# Changing a nanobody's loops against a bacterial UPF0033 protein

The surface this nanobody covers is a patch of β-strands and neighbouring loops, where leucines and a threonine lie among acidic side chains and an arginine. It belongs to a bacterial UPF0033 domain-containing protein. Every complex here is a computer model, and every binding outcome is a prediction drawn from such models rather than a measurement.

Target sequence: MAETVDARGLSCPQPVINAHKKMKETGSGTFEVLVDTATSRDNVTRMATREGWNAEVREEGEDILLVLKK

Starting nanobody (VHH): QVQLQESGGGLVQAGDSLRLSCAASGRTDIIKSVGWFRQAPGKEREFVAGILLRYGVTHYADFVKGRFTISRDNVKNTVYLQMNSLKPEDTAVYYCAAAKKYLKYWSESEYDYWGQGTQVTVSS

Residues are numbered sequentially along each chain, not by an antibody scheme. The target's strands contribute Thr4, Asp6, Glu32, Leu34, Glu60, Asp63 and Leu65, and its loops contribute Met1, Arg8, Gly9, Asp36 and Glu62. The nanobody meets them with its CDR2 and CDR3 loops. Each variant is compared with the baseline, the best design up to that point.

## Y55Q

Q: What happens when the nanobody's Tyr55, in CDR2, becomes glutamine?

A: The change is predicted to be very harmful. Tyr55 lies against the target's Thr4, Leu34, Glu60 and Leu65 and hydrogen bonds to Glu60. With glutamine, the nanobody cannot be placed reliably. Glutamine can still make hydrogen bonds, so the missing ingredient is probably the broad aromatic ring.

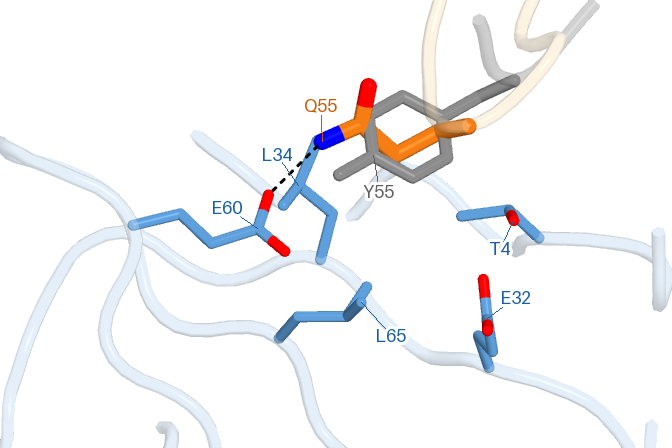
Y55Q, with the old side chain in gray, the new one in orange, and the target's Thr4, Glu32, Leu34, Glu60 and Leu65 in blue. Throughout, dashed lines are the polar contacts of just the one model drawn; the discussion ignores those that don't recur across predictions.

## L52S

Q: Can serine stand in for Leu52, also in CDR2?

A: This is predicted to be severely harmful. Leu52 only grazes the target's Asp6, Arg8 and Leu34, yet the serine variant has no dependable binding arrangement. Such light contacts hardly explain the loss; the leucine may help support the loop's shape.

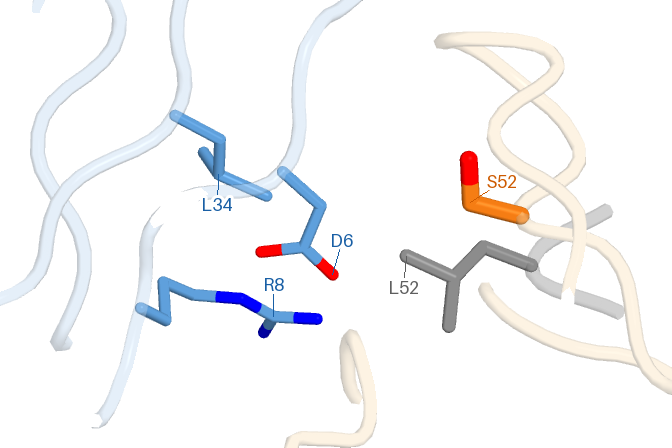
L52S beside the target's Asp6, Arg8 and Leu34.

## L103I

Q: In CDR3, what if Leu103 becomes its isomer, isoleucine?

A: The swap is predicted to be harmless, with no real gain either, and the baseline stays. Both residues hydrogen bond to the target's Arg8 through the backbone, a link that need not depend on how the side chain branches.

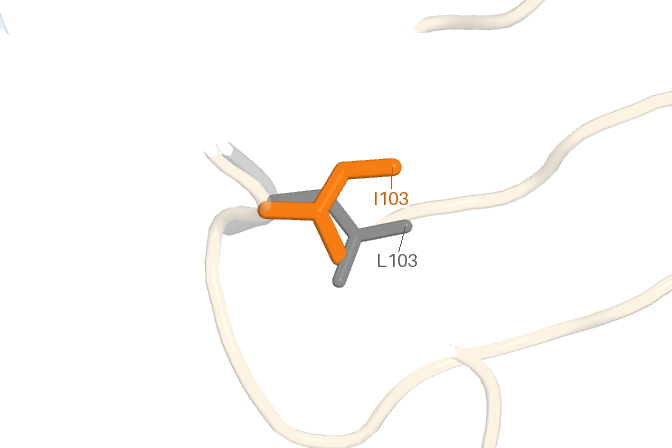
L103I, with no target residue near enough to draw.

## L52V

Q: How does valine, smaller but still hydrophobic, fare in place of Leu52?

A: Valine is predicted to be very harmful. The leucine's light touch on the target's Asp6, Arg8 and Leu34 gives way to a complex too uncertain to interpret. Being hydrophobic seems insufficient here, and leucine's length or shape may matter.

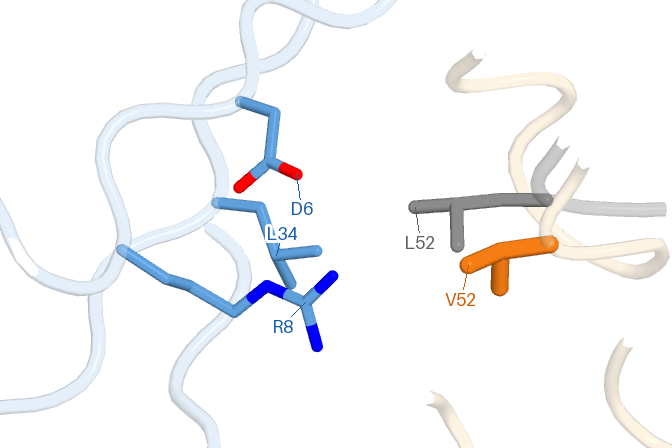
L52V with the target's Asp6, Arg8 and Leu34.

## Y102D

Q: Suppose CDR3's Tyr102 becomes aspartate. What follows?

A: The change is predicted to be helpful, and Asp102 enters the baseline. The backbone hydrogen bond to the target's Arg8 persists, while the nanobody's Tyr55 loses both its hydrogen bond and its packing with the target's Glu60. These contacts do not account for the gain.

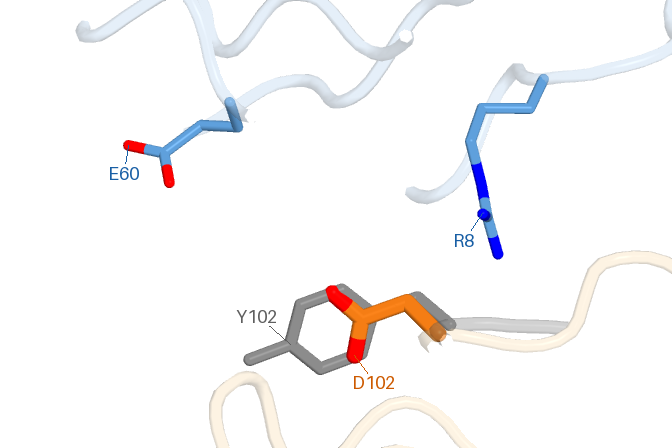
Y102D near the target's Arg8 and Glu60.

## L52T

Q: With Asp102 in place, what does threonine do at Leu52?

A: A strongly harmful effect is predicted. Where leucine brushes the target's Asp6, Arg8 and Leu34, threonine leaves the nanobody without a trustworthy placement. Serine, valine and threonine are all shorter than leucine, which suggests that this position has a space to fill.

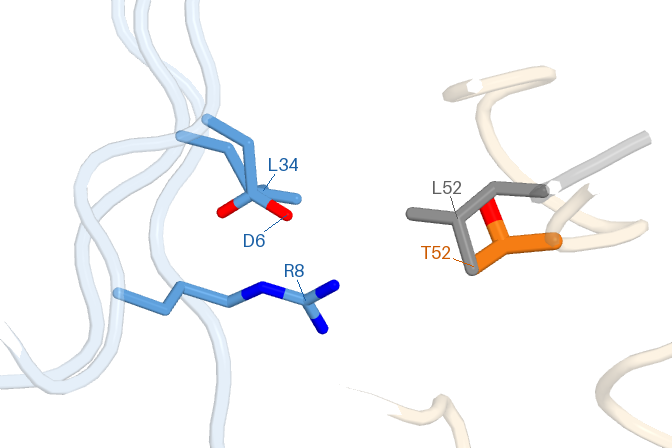
L52T alongside the target's Asp6, Arg8 and Leu34.

## D102Q

Q: What comes of replacing Asp102 with neutral glutamine?

A: Glutamine is predicted to be harmful, so Asp102 stays. It keeps the backbone bond to the target's Arg8 and adds a hydrogen bond to Asp63, while the nanobody's Tyr55 regains its bond to Glu60. The contacts leave the decline unexplained: more hydrogen bonds need not mean a better design.

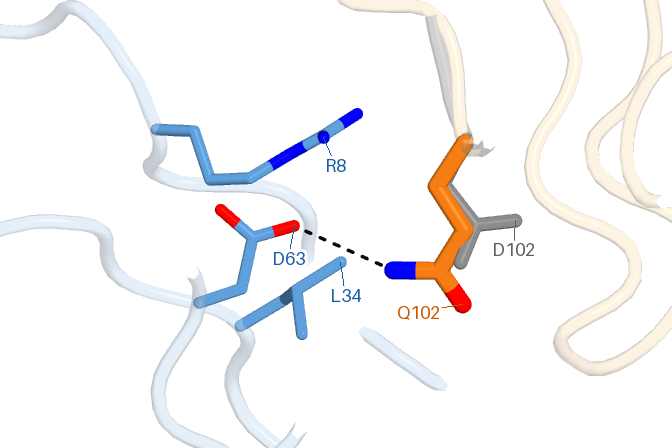
D102Q with the target's Arg8, Leu34 and Asp63.

## Y55K

Q: How does a positively charged lysine do in place of Tyr55?

A: It is predicted to be harmful. Lysine keeps contact with the target's Thr4 and Leu34 and forms a salt bridge with Glu60, but gives up Leu65. Meanwhile the nanobody's Arg54 loses its own bridge to Glu60, and Asp102 ends up near that like charge. One bridge seems merely to replace another, at the cost of the ring's wider coverage.

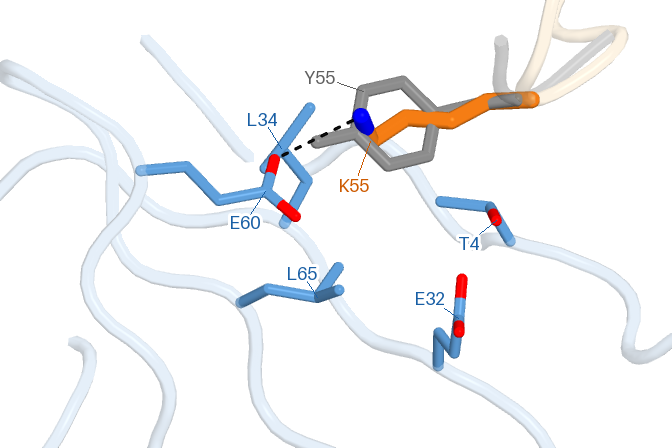
Y55K among the target's Thr4, Glu32, Leu34, Glu60 and Leu65.

## L103S

Q: What if Leu103 shrinks to serine?

A: Serine is predicted to be helpful and joins Asp102 in the baseline. The backbone bond to the target's Arg8 is unchanged, and no new contact explains the gain. A small polar side chain may simply suit a spot where leucine finds nothing on the target to rest against.

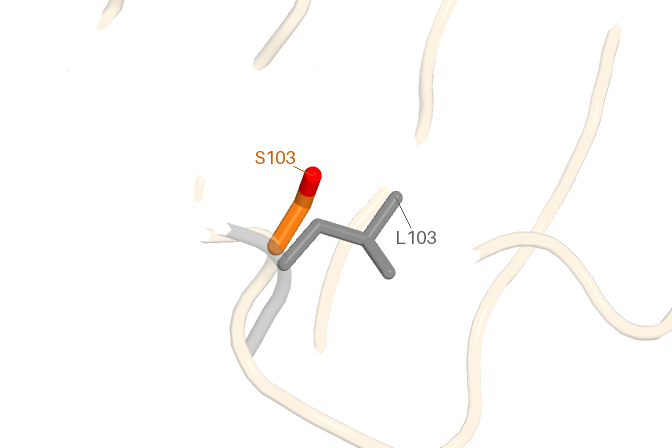
L103S, with no target residue within drawing range.

## R54Y

Q: Can tyrosine take over from Arg54 in CDR2?

A: The prediction is that this is very harmful. Arg54 forms a salt bridge with the target's Glu60, which neutral tyrosine cannot reproduce, and the variant finds no convincing fit. Losing the charge is a likely cause, although the ring's shape could contribute.

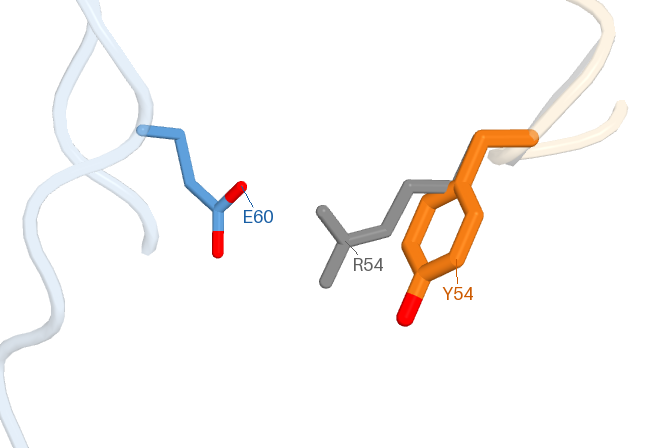
R54Y laid onto the earlier design's pose, with the target's Glu60.

## V57I

Q: What does one extra carbon do, when CDR2's Val57 becomes isoleucine?

A: The change is predicted to be harmful, and valine is kept. Both side chains rest against the target's Thr4 and Asp6, so the contacts offer no clear reason. The added bulk may fit less comfortably beside these small polar residues.

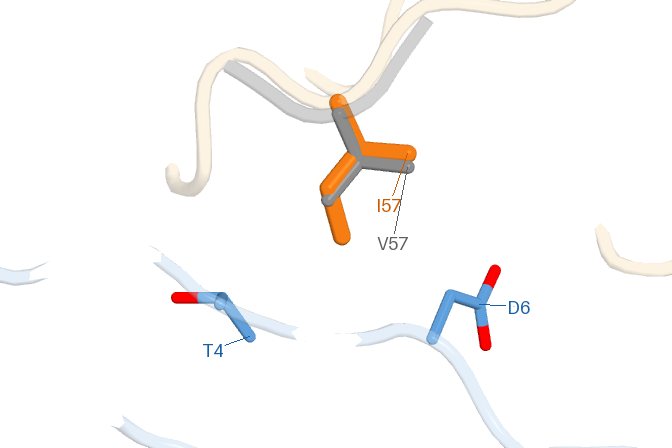
V57I against the target's Thr4 and Asp6.

## K104E

Q: What if the charge of CDR3's Lys104 is reversed with glutamate?

A: Reversal is predicted to be severely harmful. Lys104 lies along the target's Arg8 and Gly9 and makes a salt bridge with Asp36. With glutamate, no reliable complex emerges, plausibly because an attraction to Asp36 becomes a repulsion.

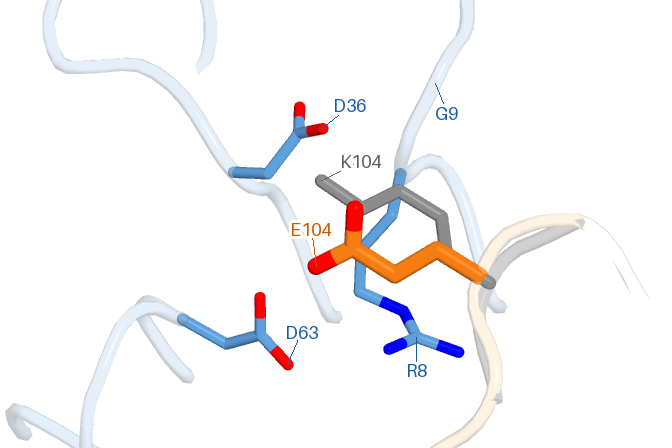
K104E laid onto the earlier design's pose, with the target's Arg8, Gly9, Asp36 and Asp63.

## S103Y

Q: How does the design respond when Ser103 grows to tyrosine?

A: Tyrosine is predicted to be very harmful. Serine makes the backbone bond to the target's Arg8, whereas this variant's position on the target is uncertain. Size offers a possible reading: serine does best, leucine and isoleucine are tolerated, and a large ring may disturb the loop.

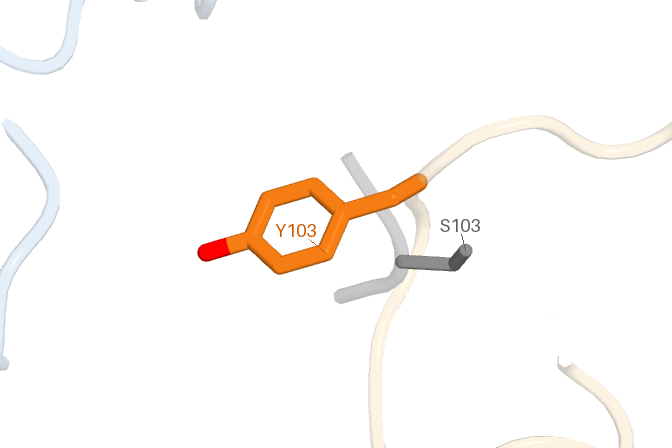
S103Y, with no target residue close enough to show.

## D102L

Q: And if Asp102 becomes leucine?

A: This change is predicted to be helpful, giving a baseline with Leu102 and Ser103. Aspartate sits near the like charge of the target's Asp63. Leucine removes that pairing, keeps the backbone bond to Arg8 and nestles against Glu60, while the nanobody's Tyr55 recovers its packing and hydrogen bond with Glu60. Glutamine also removed the charge and did worse, though before Ser103 arrived, so the added packing may matter more than neutrality.

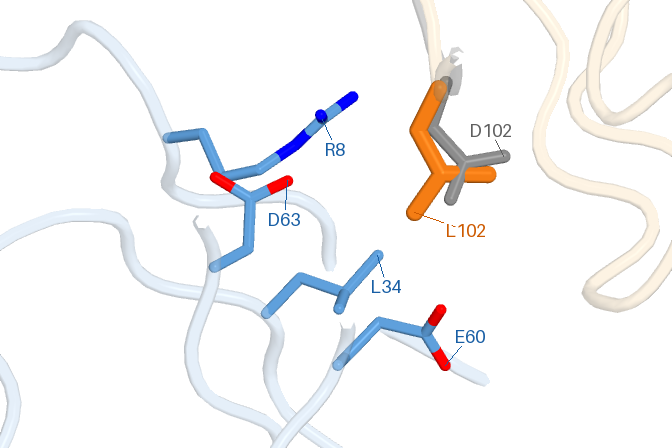
D102L with the target's Arg8, Leu34, Glu60 and Asp63.

## V57I with Leu102

Q: What does isoleucine at Val57 do in this new setting?

A: Once more it is predicted to be harmful. Either residue touches the target's Thr4, and a new contact between the nanobody's Lys101 and the target's Glu62 does not rescue the variant. The same result in two settings suggests a real preference for valine in these models.

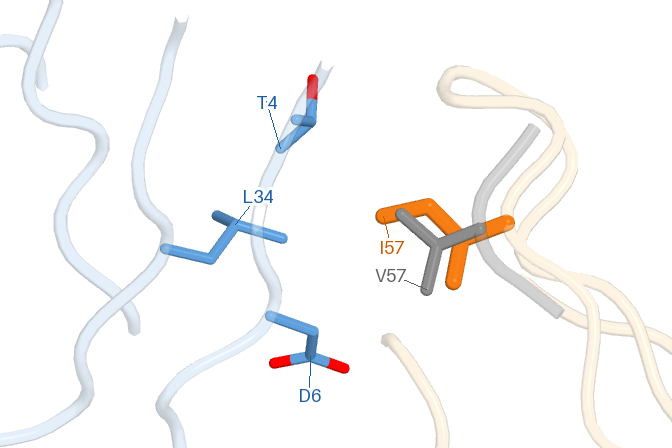
V57I near the target's Thr4, Asp6 and Leu34.

## K104S

Q: What happens when Lys104 is cut back to uncharged serine?

A: The effect is predicted to be strongly harmful. Serine has neither the length to lie along the target's Arg8, Gly9 and Asp36 nor the charge to bridge to Asp36, and the modelled complex becomes unreliable. Since serine brings no repulsion, the lysine itself appears to be needed.

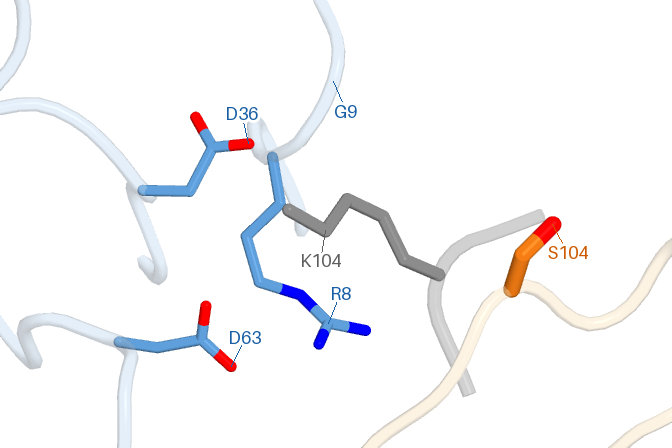
K104S laid onto the earlier design's pose, with the target's Arg8, Gly9, Asp36 and Asp63.

## The resulting design: Y102L+L103S

The best design overall carries Y102L+L103S. It is predicted to bind far better than the starting nanobody, and its interface is modelled with confidence.

Final sequence: QVQLQESGGGLVQAGDSLRLSCAASGRTDIIKSVGWFRQAPGKEREFVAGILLRYGVTHYADFVKGRFTISRDNVKNTVYLQMNSLKPEDTAVYYCAAAKKLSKYWSESEYDYWGQGTQVTVSS

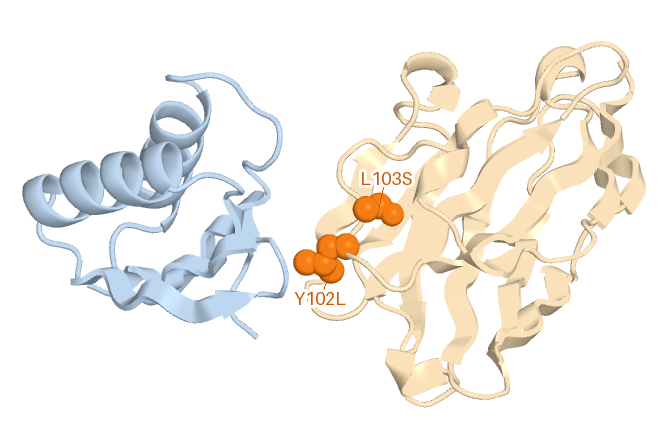
The whole final complex, with the target in pale blue, the nanobody in pale orange and the side chains that differ from the start as orange spheres.

## What this target wants from a binder

The predictions favor positive charges facing the target's acids: Lys104 at Asp36 and Arg54 at Glu60. The nanobody's Lys32, in CDR1, and Lys101 also bridge to Glu60 and Glu62 respectively, though neither is varied here.

Over the strands, they favor the aromatic Tyr55 covering the target's Thr4, Leu34, Glu60 and Leu65, with a compact Val57 and a full-length Leu52 nearby. In CDR3, the backbone at positions 102 and 103 holds the target's Arg8, and the preferred side chains are a hydrophobic leucine at 102 and a small serine at 103.

In the nanobody, the models argue against shortening Leu52, removing the ring of Tyr55, enlarging Val57, placing a bulky aromatic at 103, or giving up the positive charge at 54 or 104.